# Reading swaps in a minibinder against a HAD phosphatase

The target is a family IIIA HAD phosphatase from Fannyhessea vaginae, possibly one domain of it: MSLFTPDDYYKRVDCIPFEYLLEHDVRCILIDRDNTCVPRTTKRVPSEILAWFNHVQHELHIPIYVVSNNVHVRQVQKSAHELGCEALSHAMKPSPRVLTALLRKLDIKPEHALMIGDQIFTDIVAGRLAQTQTILVRPQSKRDLWYTYFLRVLEFFIVRNKNFKG

The starting minibinder has 72 residues: QSPFERVYEAIRTSSTFAELLEAVTEIAEEFEDSVYAEADDEDDISDEDLDIMDFLNELVDFLNIPVFFFEQ

Predicted structure:
């Protein structure tokens, strides 16, 4: 499987069925913050995503960890607190190093971990290299800086024929 | 000196993407520290400061790609 190909595609994090997590024996979720959980435009976690996090953590008992390249530690920690989970900033994705180290610390096999993000070249590559399951979601907002337009064009050609469920 | 002027200088003086990534990361961390020293609460932070933090973070995110693929 290509480094640039996720296992599945959903429109938003909250569109991922709880049954999916059970059927794929997901025991840990690693999830990006920016444009995955928090739109760039509002900078608030949507209520639907909050509800999804709460159900997964409290009803399914699957721990969630925010793993973000975001270097603003306080911003990342505040979002994680709101989501009721732990967070790691400075993840340096696409490197798998932070993901692998976290899973080793938790004694969780990568095959039972799910990496969720909106960027192929950081989130999906990191998950693939860490040998986790991977889900790509659509970015939460359309506001991007100029350099992300280039990356979005490349991602468009990769995902143009894929159905994002939800 | 504004974060944008610091980023511009980092671009001019860095020889590699890894050097630029390190420089921009430091700029971003220092800017965040200065913003939170004045506010202590996300609600007190101006939209302009949030946009600058967002710009710096997205630049760091982008730079991780060439560092990983071309400089590792």
């Amino acid at each position: 499987m290509s480094l640039f190909t996720p296992d599945d595609y959903y429109k938003r994090v909250d569109c991922i069925p709880f049954e999916y997590l059970l059927e794929h024996d997901v025991r840990c979720i690693l999830i990006d913050r920016d444009n995955t959980c928090v739109p760039r435009t509002t900078k608030r976690v949507p209520s639907e995503i909050l509800a999804w996090f709460n159900h997964v953590q409290h009803e399914l008992h699957i721990p969630i960890y925010v793993v973000s390249n975001n270097v603003h530690v306080r911003q990342v920690q505040k979002s994680a607190h709101e989501l009721g989970c732990e967070a790691l900033s400075h993840a340096m994705k696409p490197s798998p190093r932070v993901l692998t180290a976290l899973l080793r610390k938790l004694d969780i096999k990568p095959e039972h971990a799910l990496m969720i993000g909106d960027q192929i070249f950081t989130d999906i590559v990191a998950g693939r290299l860490a040998q986790t399951q991977t889900i790509l979601v659509r970015p939460q907002s359309k506001r991007d800086l100029w350099y992300t337009y280039f990356l979005r064009v490349l991602e468009f050609f990769i995902v143009r024929n894929k159905n994002f469920k939800g | 000196q504004s974060p944008f002027e610091r980023v511009y200088e980092a671009i001019r003086t860095s020889s590699t993407f890894a050097e630029l990534l390190e420089a921009v990361t430091e700029i971003a961390e220092e800017f965040e520290d200065s913003v939170y020293a004045e506010a202590d609460d996300e609600d007190d932070i101006s939209d302009e400061d949030l946009d600058i933090m967002d710009f710096l973070n997205e630049l760091v995110d982008f730079l991780n790609i060439p560092v990983f693929f071309f400089e590792q």

At the outset, the binder's helix 2 lies against target His72, Val73, Arg74 and His90. Helix 3 runs from the target's basic Arg40 and Lys43, past polar Asn69 and Gln119, to a largely nonpolar patch around Pro94, Phe121 and Val125.

All structures and binding outcomes here are computer predictions, not measurements. Each design is compared with the best one so far, called the parent, and its swaps carry forward only if it replaces that parent.

## 1. What do F4H, S15K, L50F and F62L do?

This design ranks better and becomes the parent. In helix 3, binder position 50 shifts from target Lys43 to Thr42, and position 62 from target Tyr147 to Phe150. Binder His4 has no lasting contact, and Lys15 only grazes target Arg160. No single swap can take the credit.

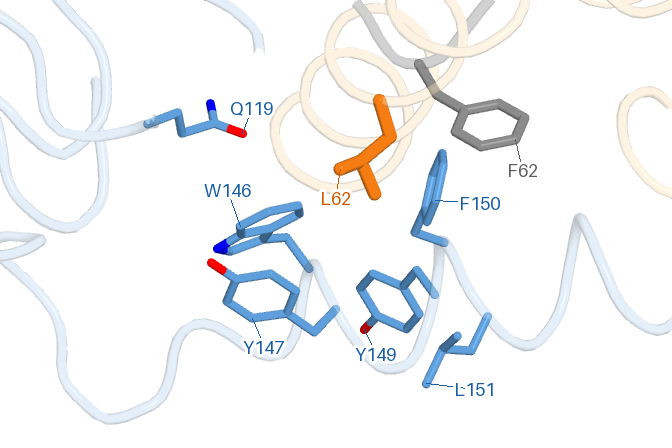
F62L near target Tyr147 and Phe150, with the old side chain gray, the new one orange and target residues blue. Here and below, any dashes link polar atoms that lie close in one sampled model; the discussion ignores those that don't recur across predictions.

## 2. How does N64Y fare?

Predicted affinity decreases. Binder Asn64, in helix 3, rests on target Met92, and tyrosine reaches target Asn69 as well. Meanwhile, helix 2 loses hydrogen bonds to target His90 and Val73, suggesting that the bulky ring shifts how the binder sits.

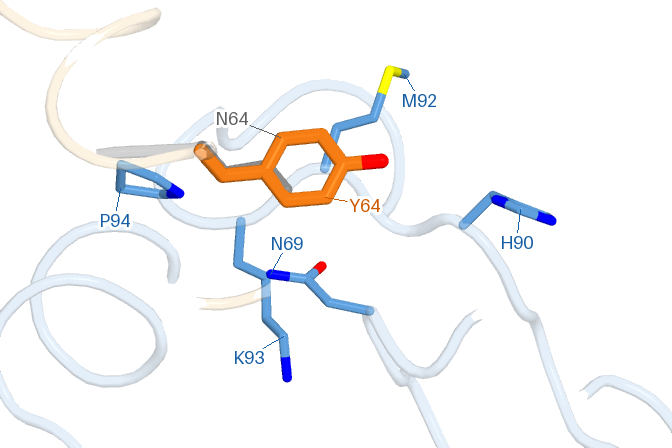
N64Y beside target Asn69 and Met92.

## 3. What follows from E58V, L62Y and N64S?

The design ranks far worse. In the parent, these helix 3 positions lie by target Asp144, Phe150 and Met92, respectively. The variant cannot be placed reliably on the target, so there are no new contacts to explain the drop.

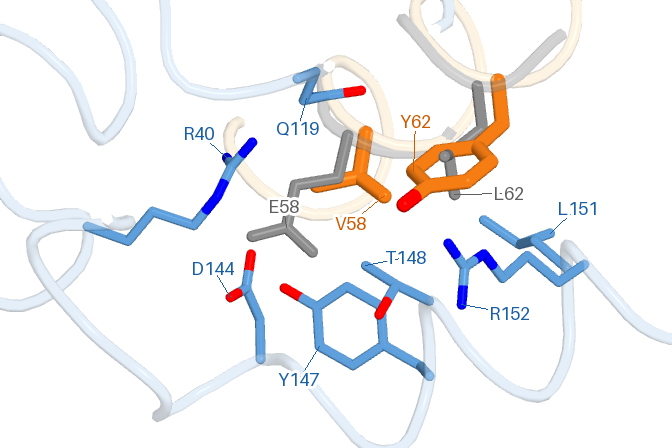
E58V and L62Y near target Arg40, Asp144 and Tyr147.

## 4. What does E58H change?

The result is a poorer predicted binder. Binder Glu58 sits near the like charge of target Asp144; histidine removes that repulsion and leans on target Arg40 and Trp146. However, helix 2 loses hydrogen bonds to target Val73, Arg74 and His90, which may outweigh the local relief.

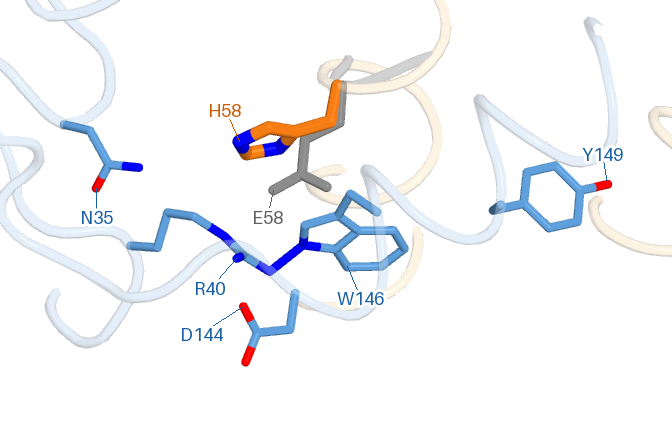
E58H among target Arg40, Asp144 and Trp146.

## 5. How do Y8Q, T16S and N64Y perform?

Predicted affinity decreases sharply, and no dependable pose emerges. In the parent, Tyr8 of helix 1 has no regular partner, and loop residue Thr16 just brushes target Phe157. N64Y is a plausible culprit because it ranks worse alone, though the other swaps may contribute.

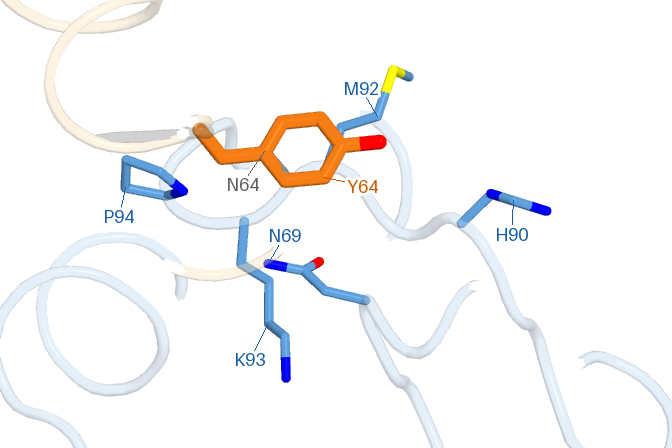
N64Y with target Asn69, Met92 and Pro94.

## 6. What comes of A28G, E29R and L63I?

This design is predicted to bind more weakly. In helix 2, Gly28 gains a backbone hydrogen bond to target His72, but Arg29 gives up the bond that Glu29 makes to target His90. Binder position 63 loses its faint contact with target Val153. The charge reversal may be costly on this basic stretch of the target, but it is not tested alone.

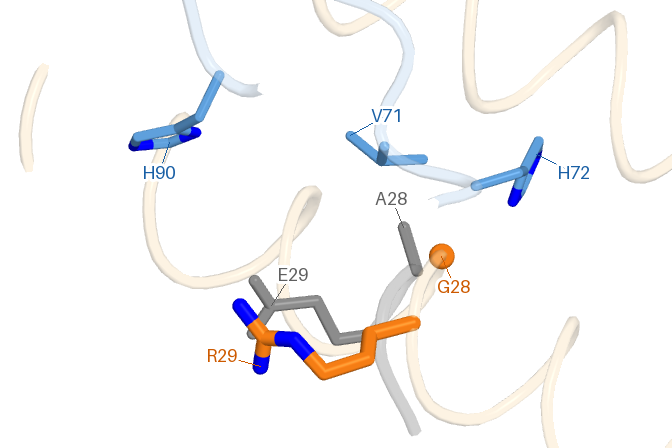
A28G and E29R by target Val71, His72 and His90.

## 7. Where do Y36P, N57Q and L63V rank?

They rank far worse, leaving the binder's placement uncertain. The parent's Tyr36 lies against target Arg74, its Asn57 hydrogen-bonds to target Asp34, and its Leu63 skims target Val153. Proline could distort helix 2, and the longer glutamine could misalign a polar contact.

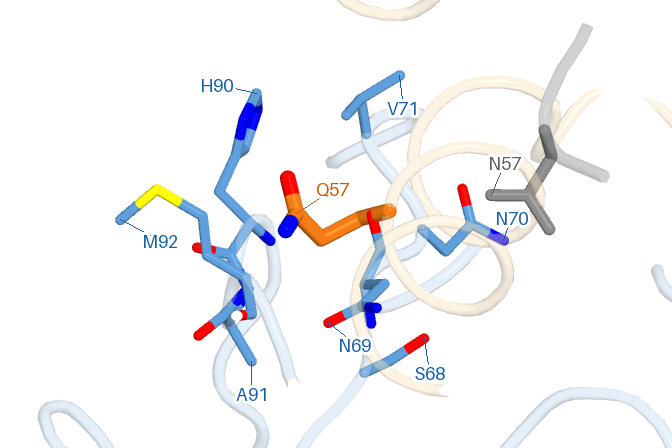
N57Q, overlaid on the parent's pose, near target Asn69, Asn70 and Val71.

## 8. What happens with T16S, E58D and P66L?

The design is predicted to bind more tightly and becomes the parent. Where binder Glu58 sits near the acidic target Asp144, Asp58 forms salt bridges with target Arg40 and Arg143 and rests on Leu145. Being one carbon shorter, aspartate seems to place the same charge more usefully. Binder Ser16 and Leu66 make no lasting contact, but indirect contributions remain possible.

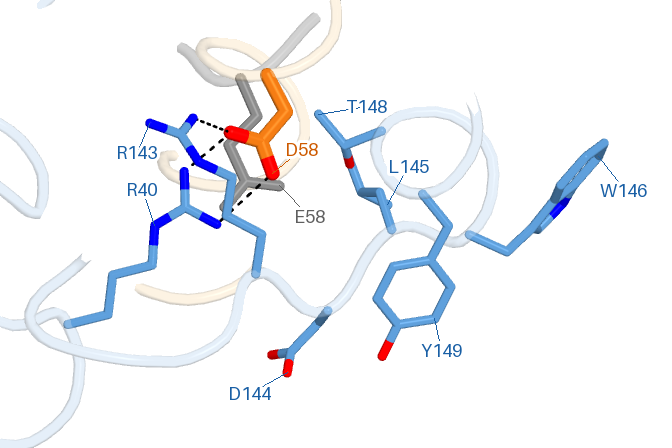
E58D with target Arg40, Arg143 and Asp144.

## 9. What does A28G do alone?

Predicted affinity increases, and the swap is kept. Binder Ala28 only brushes target Val71 and His72, whereas Gly28 makes a backbone hydrogen bond to that histidine. Glycine usually costs helix stability, but removing the methyl group may allow a closer approach. This suggests that the trouble in design 6 lies with its other swaps, although the parents differ.

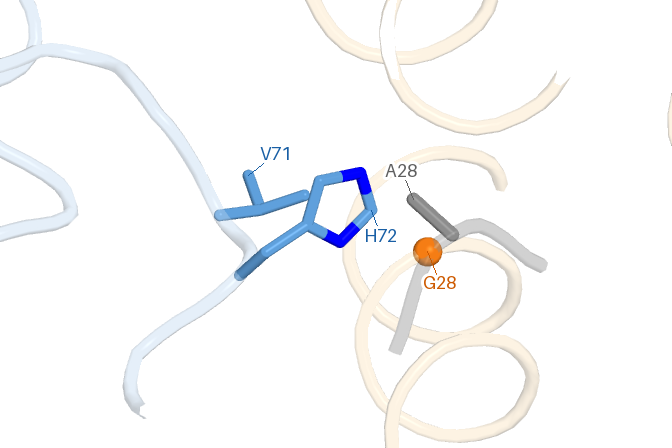
A28G opposite target Val71 and His72.

## 10. How do Y8Q, E42P and N64Y fare?

The combination is predicted to be harmful. Binder positions 8 and 42 have no consistent target contact before or after. Binder Tyr64 again spans target Asn69 and Met92, while binder Asp54 loses its salt bridge to target Arg40. As in design 2, bulk at position 64 may disturb contacts elsewhere.

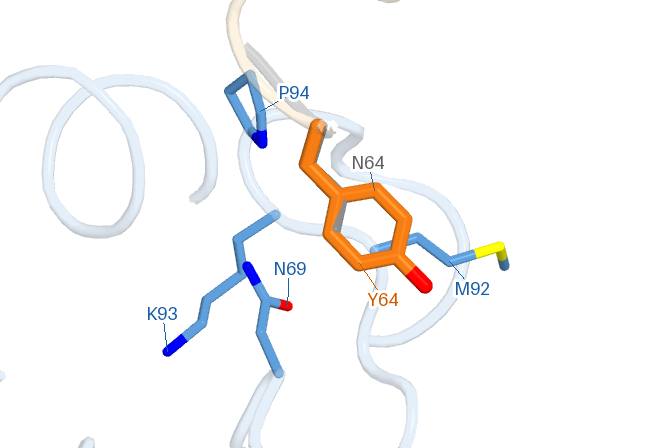
N64Y near target Asn69, Met92 and Lys93.

## 11. What is the effect of Y36E, D54Q and L59T?

The design ranks worse. Binder Glu36 keeps tyrosine's contact with target Arg74 and adds a salt bridge. In helix 3, however, neutral Gln54 forfeits the bridges to target Arg40 and Lys43, and position 59 loses its backbone hydrogen bond to target Tyr147. The new charge pair apparently cannot repay these losses.

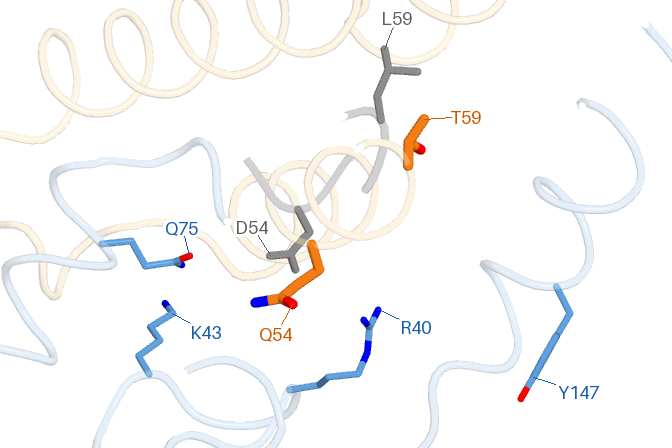
D54Q and L59T with target Arg40, Lys43 and Tyr147.

## 12. What about E32D, D58L, D61A and F69E?

This is a far poorer predicted binder, with no trustworthy pose. The swaps shorten binder Glu32, which bonds to the target backbone from Val73 to Gln75, and remove the acids that engage target Arg40, Arg143, Asn69 and Gln119. They also put a charge where binder Phe69 meets target Val125. Any of these could matter.

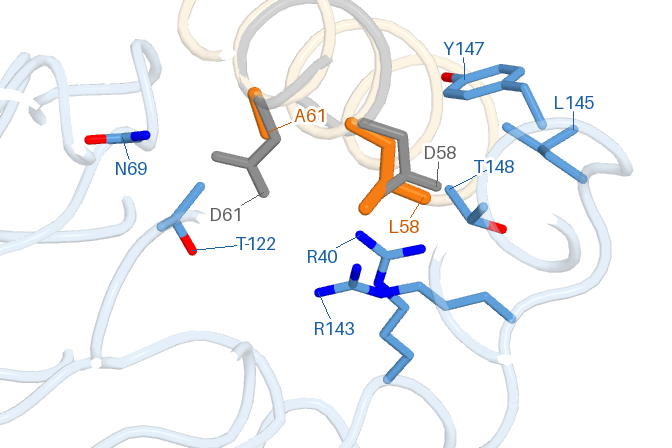
D58L and D61A, superimposed on the parent's pose, by target Arg40, Asn69 and Arg143.

## 13. How do L56F, L59D and F68R perform?

Predicted affinity decreases greatly, and the model finds no convincing placement. In the parent, Leu56 grazes target His72, Leu59 has a backbone bond to target Tyr147, and Phe68 covers target Pro94, Ser95 and Leu129. Putting charges in place of nonpolar side chains could spoil both this last contact and the packing of helix 3 within the binder.

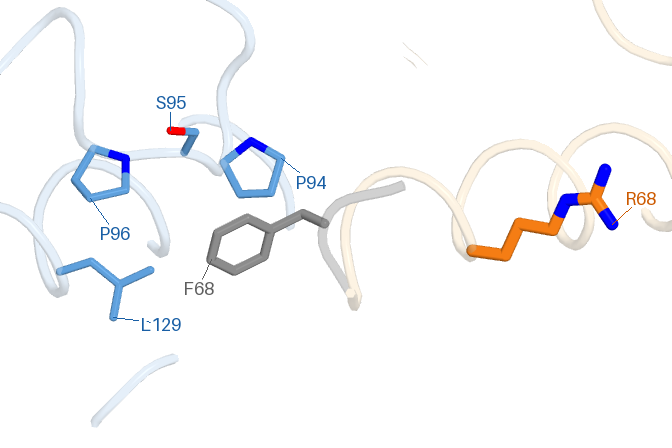
F68R, laid onto the parent's pose, near target Pro94, Ser95 and Leu129.

## 14. What do Y8Q, E42P and I45Y do?

The design is predicted to bind far more tightly and becomes the parent. Binder loop positions 42 and 45 start without regular partners; now Pro42 nestles against target Arg74, Gln75 and Lys78, and Tyr45 lightly touches that arginine. Binder Asp41 also gains a salt bridge to target Lys78, while position 8 stays out of contact.

Pro42 makes none of these contacts in design 10. Tyr45 may help position the binder's loop, or Tyr64 may hinder it in that earlier design.

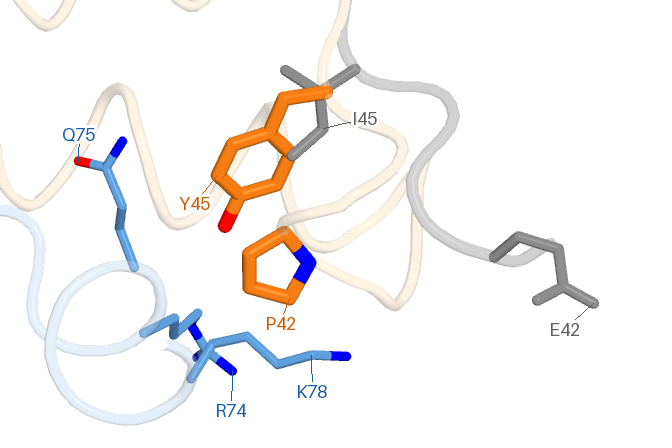
E42P and I45Y by target Arg74, Gln75 and Lys78, with the old binder laid onto the new pose.

## 15. What does G28L change?

The swap is predicted to be very harmful. The parent's Gly28 now only skims target Val71 and His72. Leucine presses on that valine, but binder Glu29 loses packing against target His90, and binder Glu32 loses its packing and hydrogen bond with target Arg74. The larger side chain probably wedges helix 2 out of place, consistent with glycine also outranking alanine.

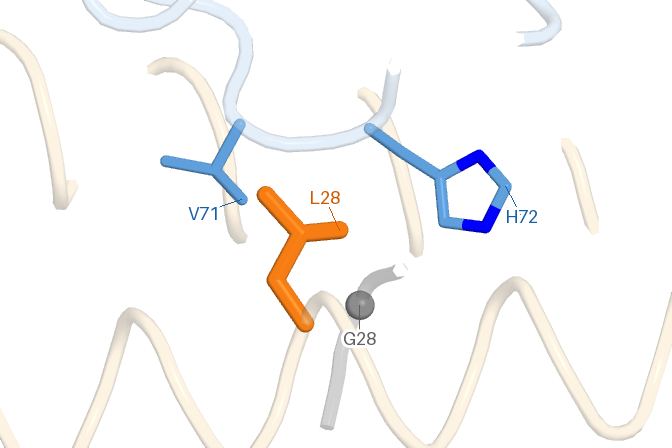
G28L beside target Val71 and His72.

## 16. Where do Y45Q, D58E and F69M rank?

They rank far worse. Binder Gln45 moves to target Lys43, and its loop loses contacts with target Arg74, Gln75 and Lys78. Binder Glu58 keeps the salt bridge to target Arg40 but not to Arg143, and binder Met69 lacks phenylalanine's contact with target Val125. With three regions changing, the blame cannot be apportioned.

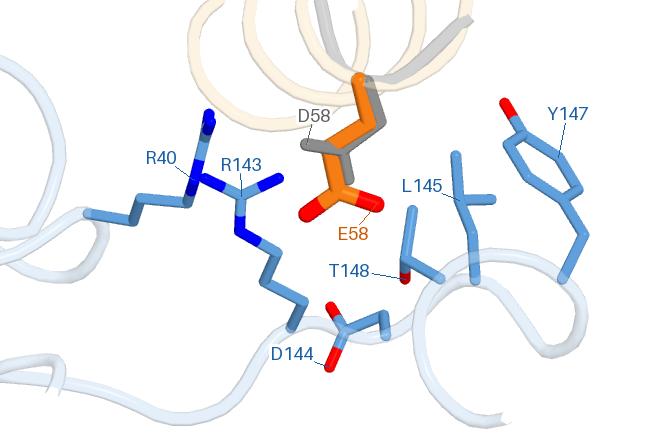
D58E among target Arg40, Arg143 and Leu145.

## 17. What follows from D54S, L62F and I65R?

The design is predicted to bind much more weakly. Binder Ser54 cannot maintain the salt bridges to target Arg40 and Lys43, and position 62 shifts from target Tyr147 to Phe150. Binder Arg65 retains contact with target Phe121 and Thr122 and adds a hydrogen bond to Gln119, but its charge may be costly on that largely nonpolar surface.

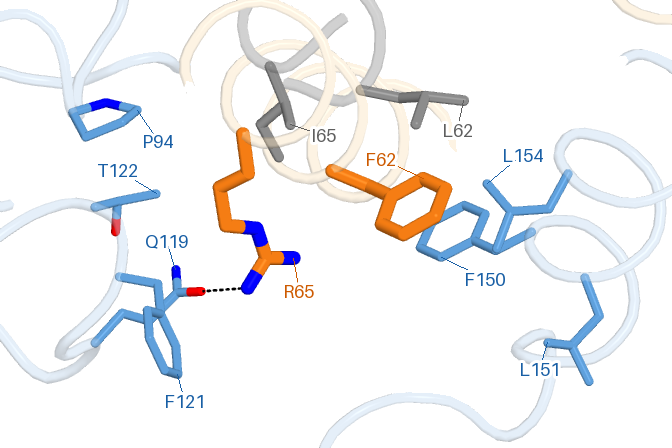
I65R and L62F near target Gln119, Phe121 and Phe150.

## 18. How do L59R, L62I, N64D and F69L fare?

They yield a far poorer predicted binder whose pose is unresolved. In the parent, positions 59 and 62 meet target Tyr147, position 64 meets target Met92, and position 69 meets target Val125. New charges and reshaped nonpolar side chains could disrupt this stretch, but no new contacts are available to show how.

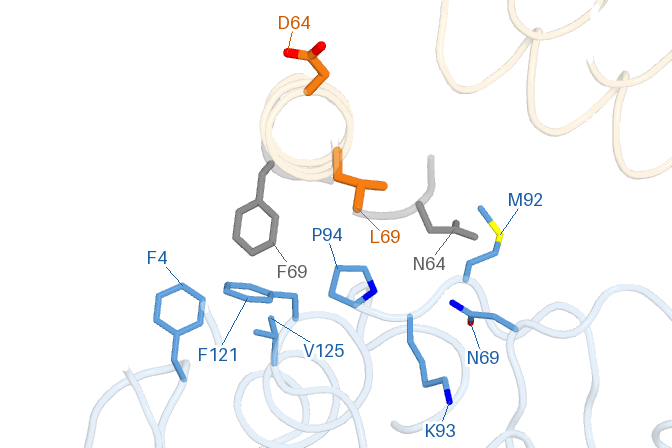
F69L and N64D, overlaid on the parent's pose, near target Phe4, Met92 and Val125.

## What does this target want from a binder?

Design 14 is the best overall and ranks far better than the start, with a confidently predicted interface. It carries F4H, Y8Q, S15K, T16S, A28G, E42P, I45Y, L50F, E58D, F62L and P66L.

Its sequence is: QSPHERVQEAIRTSKSFAELLEAVTEIGEEFEDSVYAEADDPDDYSDEDFDIMDFLNDLVDLLNILVFFFEQ

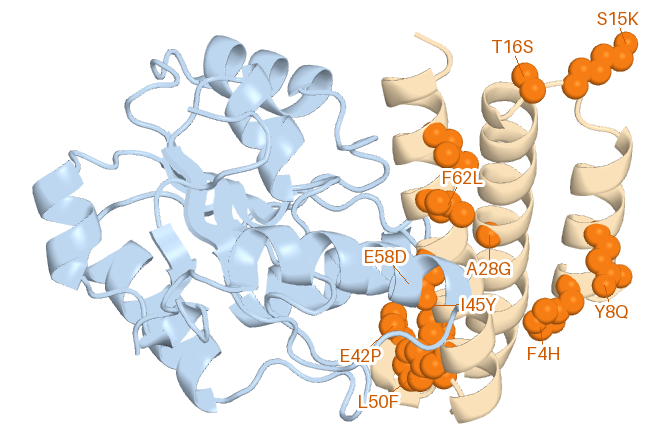
The final complex, with the target pale blue, the binder pale orange and side chains that differ from the start as orange spheres.

Along helix 3, the predictions favor short acids facing the target's basic residues: binder Asp54 for target Arg40 and Lys43, Asp58 for Arg40 and Arg143, and Asp61 for Arg143, with binder Asn57 adding hydrogen bonds. Farther along, they favor nonpolar side chains, with binder Leu62 on target Tyr147, Ile65 on Phe121, Phe68 on Pro94 and Leu129, and Phe69 on Val125. Most of this evidence comes from grouped swaps.

On helix 2, they favor glycine at position 28, with binder Glu29 bonding to target His90 and binder Glu32 to the target backbone from Val73 to Gln75. In the following binder loop, Pro42 supplies a packing surface, while its neighbors Asp41 and Asp43 pair with target Lys78.

The predictions argue against bulk at binder positions 28 and 64, each tested by a single swap. With less certainty about individual positions, they also disfavor removing the interface acids or adding charge to the nonpolar end of helix 3.